Reworking a nanobody against Gar1

The target is Gar1, a protein of the H/ACA RNA-protein complex, here from Nitrososphaerota, and the binder is a nanobody. All structures are predictions, and every effect on binding is inferred from how the modelled interface scores, with nothing measured.

Target sequence: MPKVTRRRYLLGTVYRSDEGKILVKASSIPNLGDKVLDNKLREIGYVSNVLGPASSPFVVVKLIKEIELPEGTELYGRR

Starting nanobody: QVQLVESGGGVVQAGGSLRLSCAASGSGFIPITMAWYRQAPGNVRRLVAAIRVLNDSTNYEDSVRGRFTISRDNAENTVSLQMNSLKPEDTAIYYCNVQFYDVGSMGRIESWGQGTQVTVSS

This is the structural model for those sequences.
């Protein structure tokens, strides 16, 4: 079984998607470099920045493949 | 775009206090760092204090540590600098600075206030 620190967590929902990056309205505050997964748990990128106040955080995801995701799509983090 | 308006500067006797305030207005931005810089005549603009929006962690120039306090108000999108035990050496133009993420361009940009004069007389 994977260790507890390798479990996924809800990162948040897509706020804006543009080629190469996704801005996420976050439900959790990730670490920089955390892997980011789509709703089928496929790795799509990593956390490159965390923005805004902790009460309403945003996350920048750098993509490792060319995709665009609709606003509101759930994304997951993995430490 | 983000517009920054500073206030609270003025003339004060050595040992006195002033509170600077900077209000950020606009839409489509997510702030990252808010800061105060100062520039005395004949000198470069230098960081005085900074605060990270995410966790309110602070950083101060050594010469102001213990005398100046940076703070922010998330609801009013303001950053303030409480300046106590002022010295003539603190005389400068003080500038508000915000580094933010612009949602439209999906990139980091920076904005500066117009500056507010602080003069500390001996």
């Amino acid at each position: 079984m994977p260790k507890v620190t390798r479990r996924r967590y809800l990162l948040g929902t897509v706020y804006r998607s543009d080629e190469g990056k996704i801005l996420v309205k976050a439900s959790s505050i990730p670490n920089l470099g955390d892997k980011v997964l789509d709703n089928k748990l496929r790795e799509i990128g990593y956390v490159s920045n965390v923005l805004g106040p902790a009460s309403s955080p945003f996350v920048v995801v750098k993509l490792i493949k060319e995709i665009e995701l609709p606003e509101g799509t759930e994304l997951y983090g993995r430490r | 775009q983000v517009q920054l308006v500073e206030s609270g500067g003025g003339v004060v006797q050595a040992g006195g206090s002033l509170r600077l305030s900077c209000a950020a207005s606009g839409s489509g931005f997510i702030p990252i760092t808010m800061a105060w810089y100062r520039q005395a005549p004949g000198n470069v603009r230098r960081l005085v204090a900074a605060i990270r929006v995410l966790n309110d962690s602070t950083n101060y120039e050594d010469s102001v540590r213990g005398r100046f306090t940076i703070s922010r108000d998330n609801a009013e999108n303001t950053v303030s600098l409480q300046m106590n035990s002022l010295k003539p050496e603190d005389t400068a133009i003080y500038y508000c600075n915000v580094q933010f993420y612009d949602v439209g361009s999906m990139g980091r940009i920076e904005s500066w206030g117009q500056g507010t004069q602080v003069t500390v007389s001996s």

Residues are numbered sequentially along each chain, without an antibody numbering scheme. The nanobody uses all three binding loops. CDR1 lies over the target's Leu23, Leu51 and Phe58, and CDR2 follows the target from Val50 to Ala54. CDR3 shares the leucine patch and reaches across to the target's Arg16 and Lys21. In each round, a script makes replacements in the template, meaning the best design so far.

Round 1 combines I30L and R52K. The binder's Ile30 rests on the target's Leu23, Leu51 and Phe58, while its Arg52 makes no lasting contact. The variant is predicted to bind more weakly. Leu30 keeps the same partners and Lys52 finds none, but the binder's Tyr101 loses touch with the target's Leu23. That may reflect disturbed packing, though either replacement could be responsible.

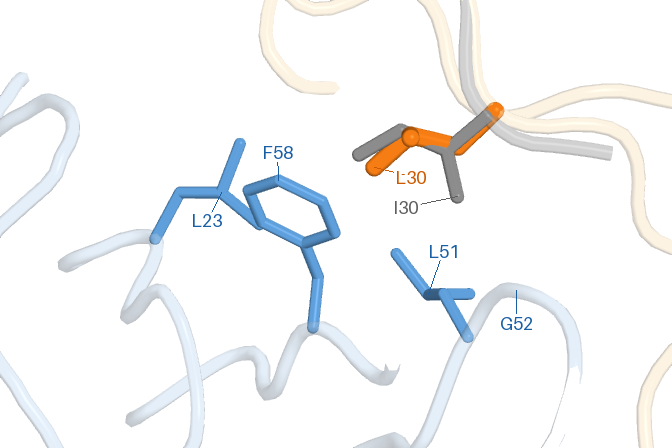
I30L beside the target's Leu23, Leu51 and Phe58, with the old side chain gray, the new one orange and target residues blue. In every panel, a dashed line is a polar contact in that particular model; the text goes by what most predictions agree on, which may be fewer bonds.

Round 2 makes V103T and M106Q in CDR3. Val103 touches the target's Tyr15 and Leu23, and Met106 lies against Arg16, Asp18, Lys21, Ile22 and Leu23. Their backbones hydrogen-bond to Arg16 and Lys21, respectively. Computed binding goes down sharply, and the nanobody can no longer be placed reliably. The new side chains resemble the old in size but are more polar, which suggests that at least one site needs a greasy surface.

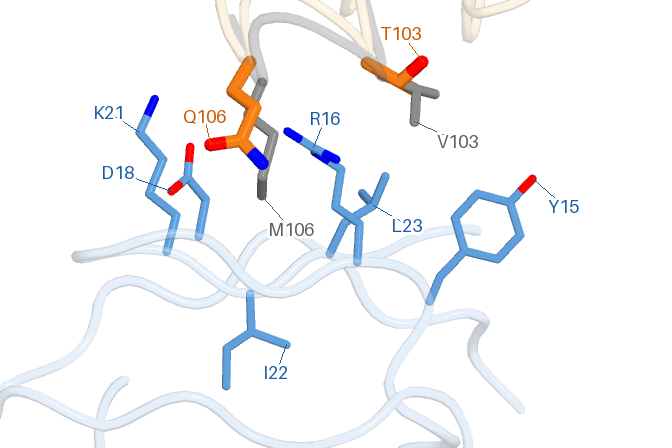
V103T and M106Q, laid onto the template's pose, near the target's Tyr15, Arg16, Lys21 and Leu23.

Round 3 tries I30V, shortening the side chain on the leucine patch, and R108F, replacing an arginine that grazes the target's Asn49. The pair is predicted to be harmless, and the template stays. Val30 keeps the target's Leu51 and Phe58 but misses Leu23, while Phe108 settles against Asn49. A small loss and a small gain may cancel, or neither may matter much.

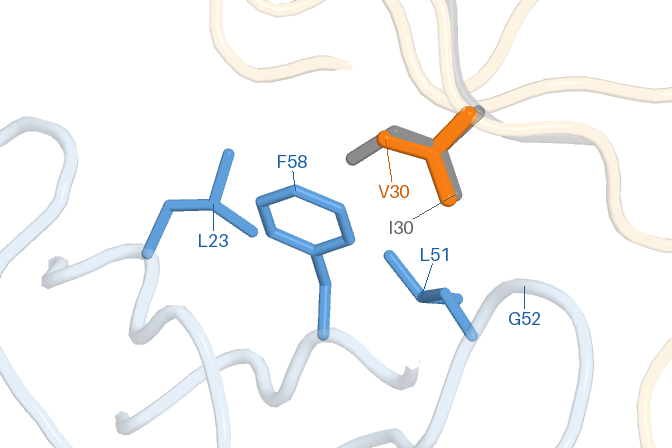
I30V with the target's Leu23, Leu51 and Phe58.

Round 4 tests L54I alone. The binder's Leu54 touches the target's Val50 and Ala54 and forms backbone hydrogen bonds with Gly52 and Ala54. By the score, the designs are about level. Ile54 gives up the packing against Ala54 but keeps Val50 and the hydrogen bonds, which apparently suffices. Leucine remains in the template.

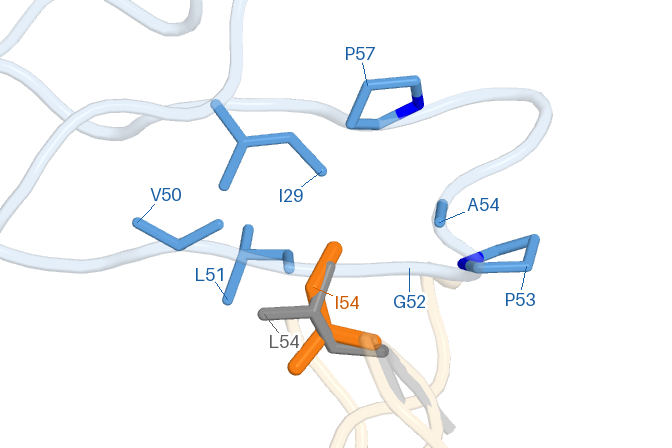
L54I beside the target's Val50, Gly52 and Ala54.

Round 5 brings V103D and M106E to the CDR3 residues that cover the target's Tyr15, Arg16, Lys21 and Leu23. This variant is far inferior by the score, with no dependable binding mode. Acids might seem natural partners for arginine and lysine, but those side chains also have long hydrocarbon stems. Burying charge against the stems and Leu23 probably costs more than any attraction repays.

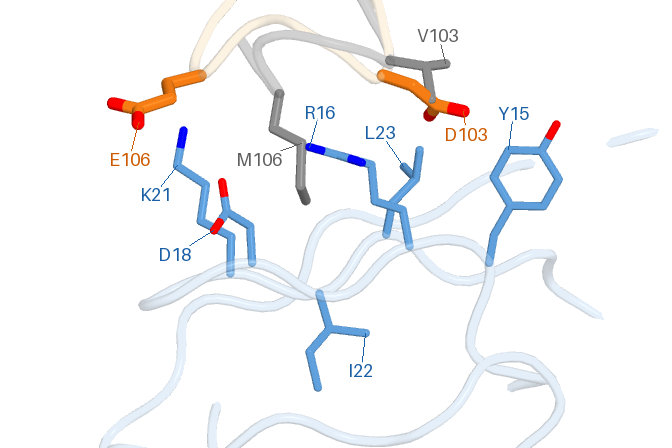
V103D and M106E, overlaid on the template's pose, with the target's Arg16, Asp18, Lys21 and Leu23.

Round 6 makes P31I, at a CDR1 proline whose backbone hydrogen-bonds to the backbone of the target's Gly52. Computed binding hardly moves, so the proline stays. Ile31 only brushes Gly52 and lacks the hydrogen bond, suggesting that neither the ring nor this bond is essential.

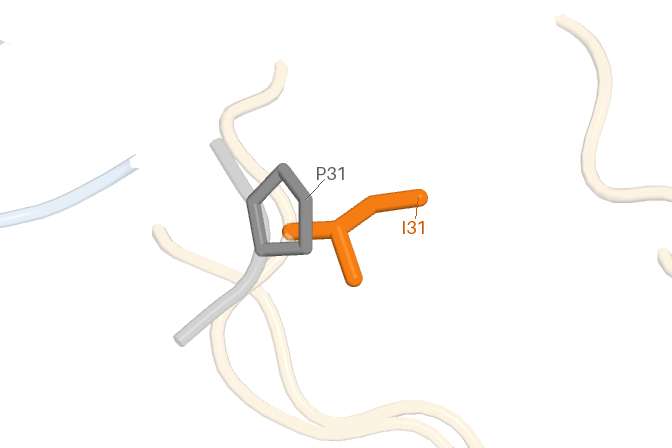
Close-up of P31I, with no target residue near enough to be drawn.

Round 7 combines I30A, V53T, Y101V and V103G. The binder's Ile30, Tyr101 and Val103 all meet the target's Leu23, with Tyr101 also covering Leu51 and Val60. Its Val53 leans on the target's Gly52 and Pro53. The set is predicted to be very harmful, and the complex becomes too uncertain to read. Stripping so much hydrophobic surface is the likely cause, though no single replacement can be blamed.

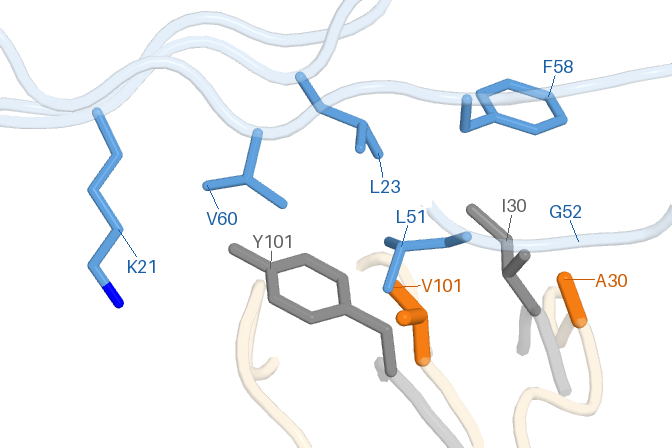
Y101V and I30A, laid onto the template's pose, by the target's Leu23, Leu51, Phe58 and Val60.

Round 8 introduces P31L, V53L, L54R and M106V. The first three replace residues that line the target from Val50 to Ala54, and the last shortens the methionine beside its Lys21. The result is predicted to bind much more weakly and has no trustworthy placement. Arginine may be a poor match for the target's Val50, and valine may lack methionine's reach, but these effects cannot be separated.

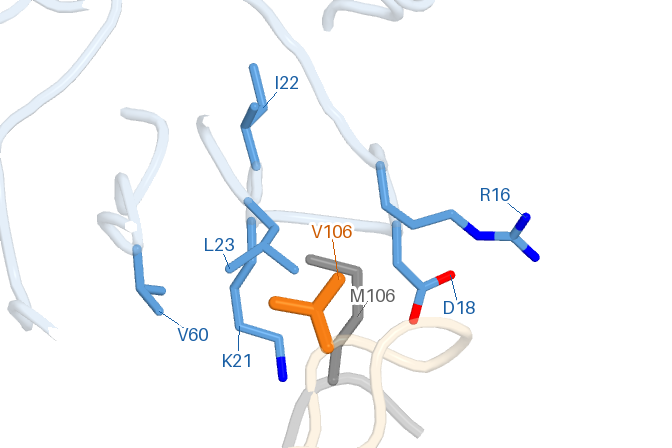
M106V among the target's Arg16, Asp18, Lys21, Ile22 and Leu23.

Round 9 makes I30M, P31Q, V53L and V103P, changing residues that contact the target's leucine patch, Gly52, Pro53 and Arg16. Computed binding goes down steeply, leaving the nanobody's position unresolved. Proline restricts the backbone and has no amide hydrogen, so it could upset the pairing of CDR3 with Arg16. The other replacements may also contribute.

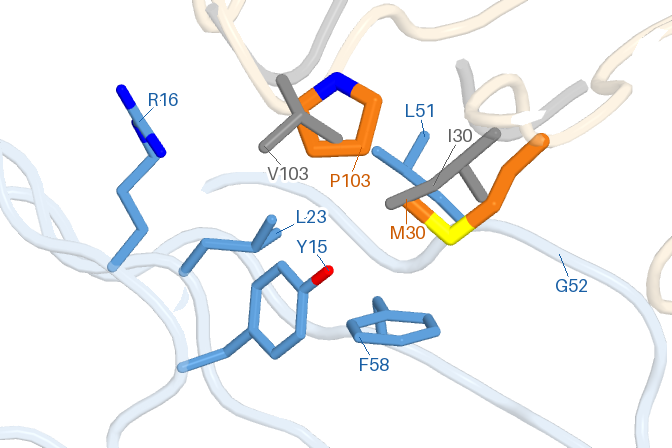
I30M and V103P with the target's Tyr15, Arg16, Leu23, Leu51 and Phe58.

Round 10 joins I30L, V53S, G104E and R108L. Ile30 sits on the leucine patch, Val53 meets the target's Gly52 and Pro53, Gly104 bonds through its backbone to Arg16, and Arg108 skims Asn49. The variant is markedly inferior by the score. Positions 30, 104 and 108 keep their contacts, but Ser53 only grazes the target's Pro53, while the binder's Leu54 picks up Gly52. Lost packing at position 53 is a plausible cause, although I30L also appeared in round 1, where computed binding fell.

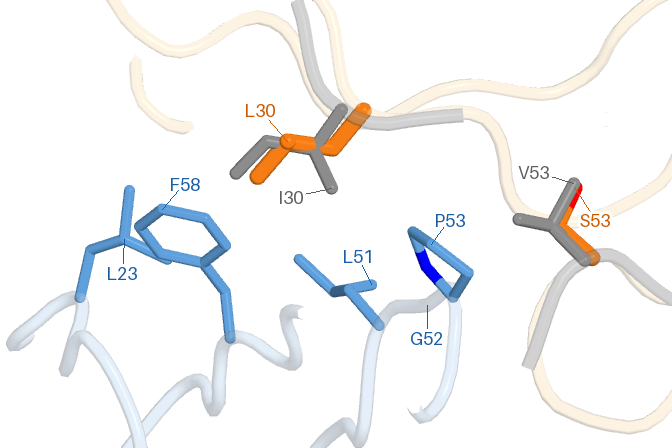
I30L and V53S near the target's Leu23, Leu51, Gly52 and Pro53.

Round 11 pairs V53Y with L54S, at the CDR2 residues that follow the target from Val50 to Ala54. Together they are predicted to be harmful. The binder's Tyr53 touches Gly52 but loses Pro53. Its Ser54 keeps the backbone bond to Gly52, but loses the one to Ala54 along with leucine's packing. This stretch seems to suit aliphatic side chains of moderate size.

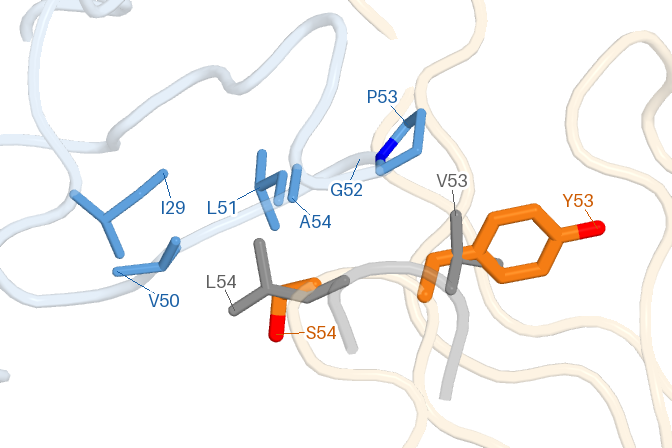
V53Y and L54S along the target's Val50, Gly52, Pro53 and Ala54.

Round 12 places arginines through P31R and Y101R. Pro31 bonds to the target's Gly52, and Tyr101 covers its Leu23, Leu51 and Val60. The design is predicted to bind far more weakly, and no convincing complex emerges. Since position 31 tolerated isoleucine, suspicion falls more on Arg101, which would bring charge to a hydrophobic patch near the target's Lys21.

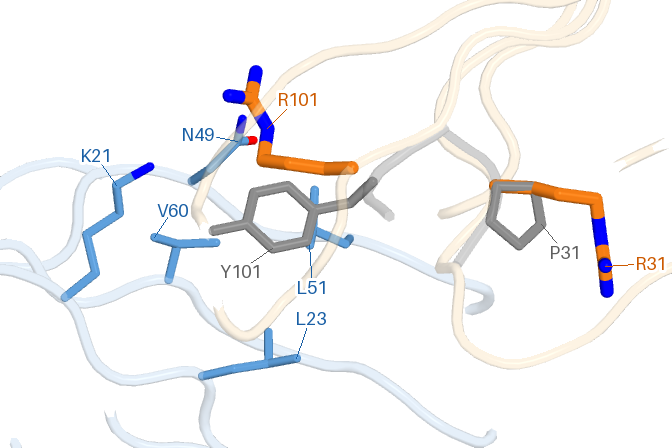
Y101R and P31R, overlaid on the template's pose, with the target's Lys21, Leu23, Leu51 and Val60.

Round 13 changes that same tyrosine over the target's Leu23, Leu51 and Val60, this time with Y101W alone. Computed binding goes up, and the variant becomes the template. Trp101 keeps all of those partners and adds the target's Lys21. Its larger ring probably covers more of the patch and reaches the lysine's stem.

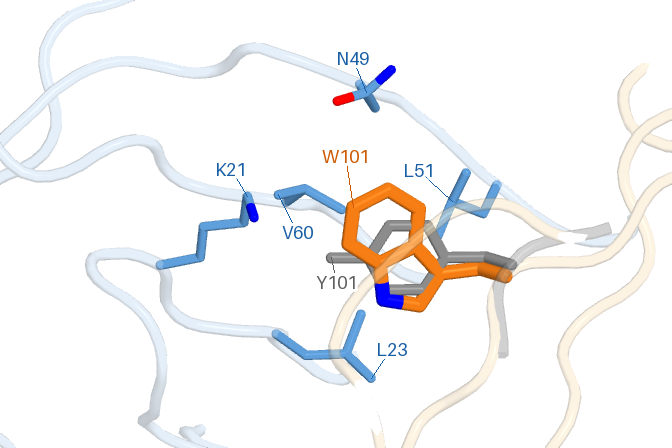
Y101W against the target's Lys21, Leu23, Leu51 and Val60.

Round 14 combines P31Y, at the proline bonded to the target's Gly52, with I109G, at a CDR3 residue without a stable target contact. The pair is predicted to be helpful, and both are carried forward. Tyr31 keeps the backbone bond and Gly109 gains no partner, so the contacts do not explain the improvement.

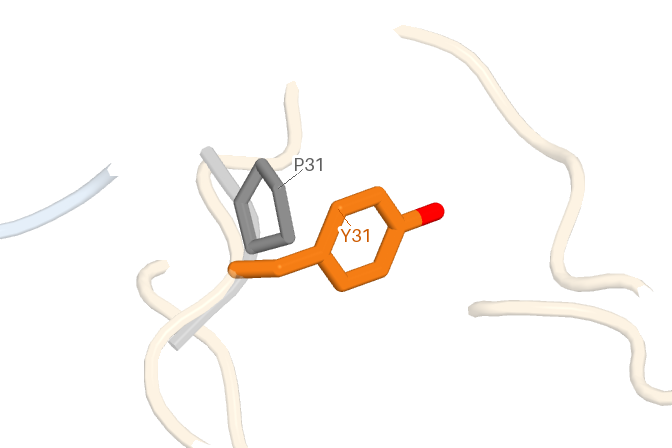
Close-up of P31Y, with no target residue within drawing range.

Round 15 makes L54M and W101L. Leu54 touches the target's Val50 and Ala54, while Trp101 spans its Lys21, Leu23, Leu51 and Val60. Computed binding goes down a long way. Met54 spreads along the target from Val50 to Ala54, but both it and the binder's Tyr31 lack the backbone bond to Gly52. Leu101 reaches only Leu23 and Leu51. The wider contact of methionine apparently cannot offset the lost bonds and aromatic coverage.

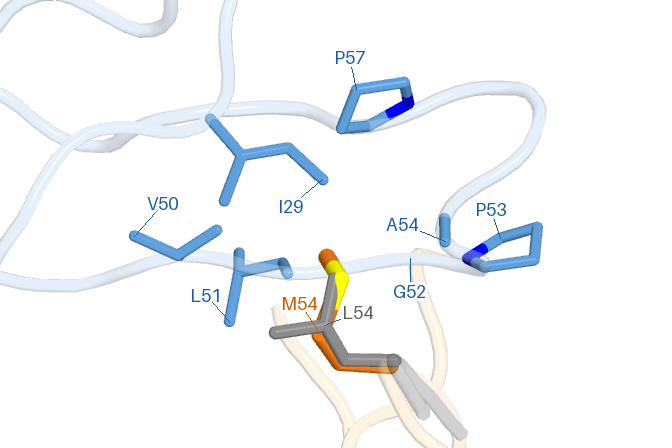
L54M beside the target's Val50, Leu51, Gly52, Pro53 and Ala54.

Round 16 tries F100Y and G104E. Phe100 has no persistent target contact, and Gly104 bonds through its backbone to the target's Arg16. The replacements are predicted to be harmless but no improvement, and the template stands. Tyr100 gains no contact, and Glu104 keeps the backbone bond without forming a salt bridge.

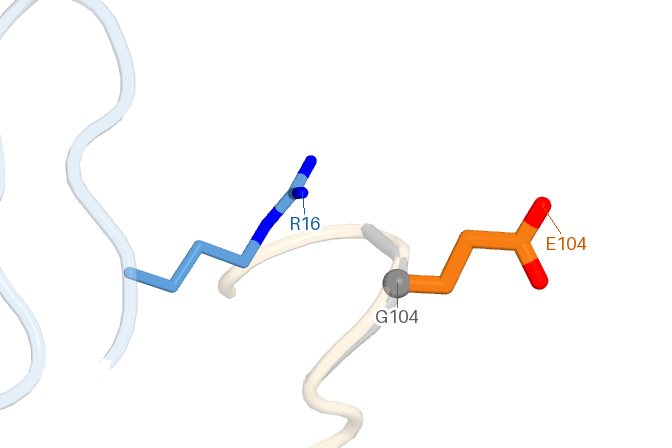
G104E next to the target's Arg16.

Round 17 isolates G104E, at the glycine bonded to the target's Arg16. Computed binding is essentially unchanged, as is the template. The backbone bond persists, so the main chain seems to do the work here.

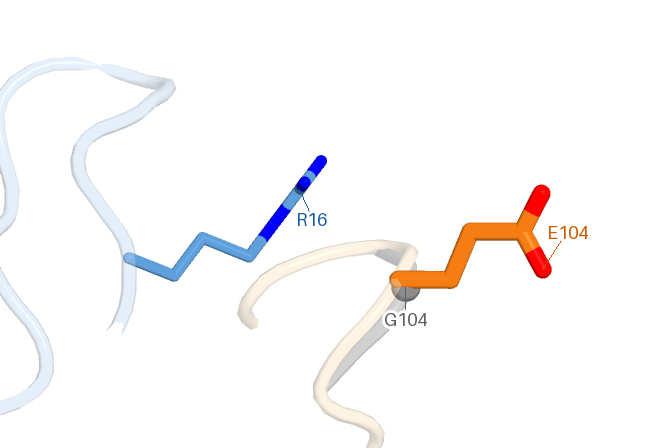
G104E with the target's Arg16.

Round 18 combines I32R, F100Y, G104E and R108L. Ile32 touches the target's Leu51, Phe100 has no regular partner, Gly104 bonds to Arg16, and Arg108 brushes Asn49. The variant is predicted to bind more tightly and becomes the template with all four replacements. Arg32 retains Leu51 while also lying against the target's Asn49 and hydrogen-bonding to it. The other positions keep their contacts as they were. Arginine's long stem and polar tip suit this boundary between greasy and polar surface, making it the likeliest contributor. F100Y and G104E were neutral together, but a role for R108L cannot be excluded.

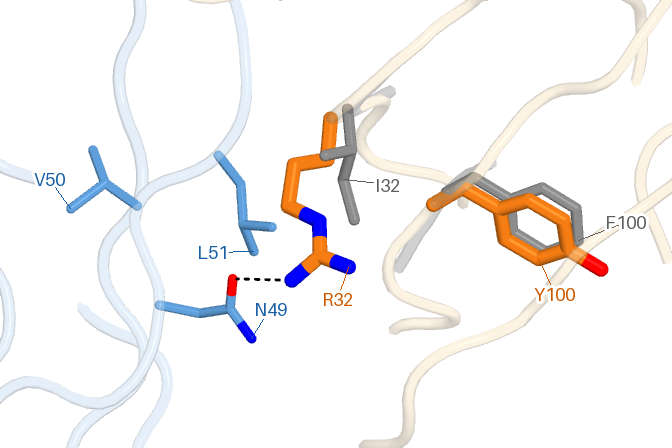
I32R and F100Y with the target's Asn49, Val50 and Leu51.

Round 19 makes V53N, L54T, M106Y and L108A. Val53 and Leu54 line the target from Val50 to Ala54, with Leu54 now also touching Ile29. Met106 nestles between the target's Arg16 and Leu23, and Leu108 skims Asn49. The variant is greatly inferior by the score, and its placement is unreliable. Polar side chains in CDR2, a bulky ring at position 106, or both could explain this.

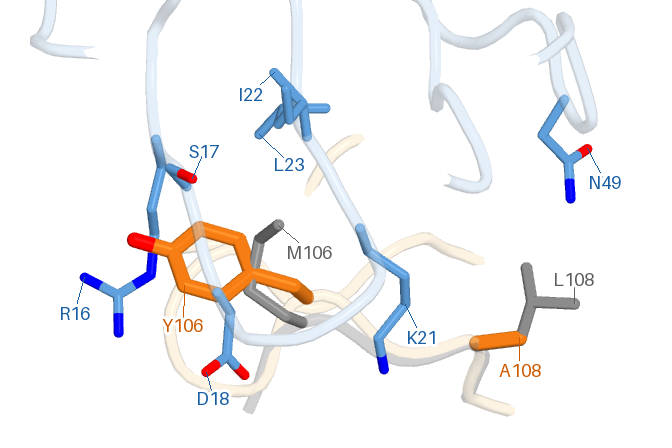
M106Y and L108A, laid onto the template's pose, near the target's Arg16, Lys21, Leu23 and Asn49.

The best design is therefore the one from round 18, carrying P31Y, I32R, F100Y, Y101W, G104E, R108L and I109G. It is far superior to the starting nanobody by the score, and its interface is predicted with confidence.

Final nanobody: QVQLVESGGGVVQAGGSLRLSCAASGSGFIYRTMAWYRQAPGNVRRLVAAIRVLNDSTNYEDSVRGRFTISRDNAENTVSLQMNSLKPEDTAIYYCNVQYWDVESMGLGESWGQGTQVTVSS

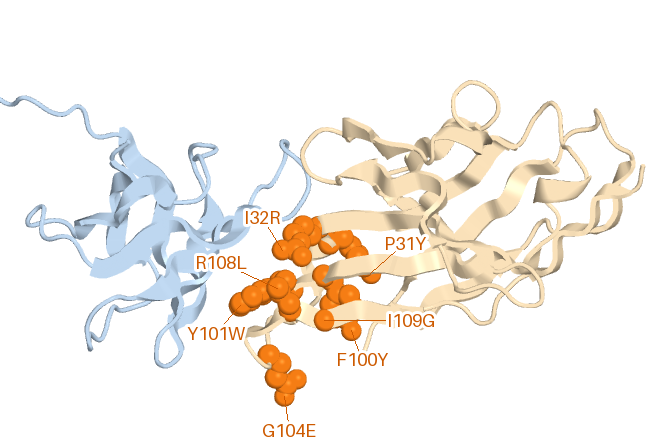
The whole final complex, with the target pale blue, the binder pale orange and the side chains that differ from the start as orange spheres.

The predictions favor a binder that covers Gar1's hydrophobic patch of Leu23, Leu51, Phe58 and Val60. The clearest preference is for tryptophan at binder position 101, supported by a branched aliphatic residue such as isoleucine at 30. At the edge of the patch, the best design uses Arg32 to reach the target's Asn49.

On either side, the predictions favor backbone hydrogen bonds flanked by nonpolar packing. In CDR2, that means valine at 53 and leucine or isoleucine at 54, against the target's Val50 to Ala54. In CDR3, it means Val103 and Met106, against the target's Arg16, Lys21 and Leu23. Binder positions 31 and 104, which contact the target through their backbones, are more permissive. The changes to avoid appear to be shrinking the side chain at 101 or putting polar or charged ones at 53, 54, 101, 103 and 106, though that evidence comes from combined replacements.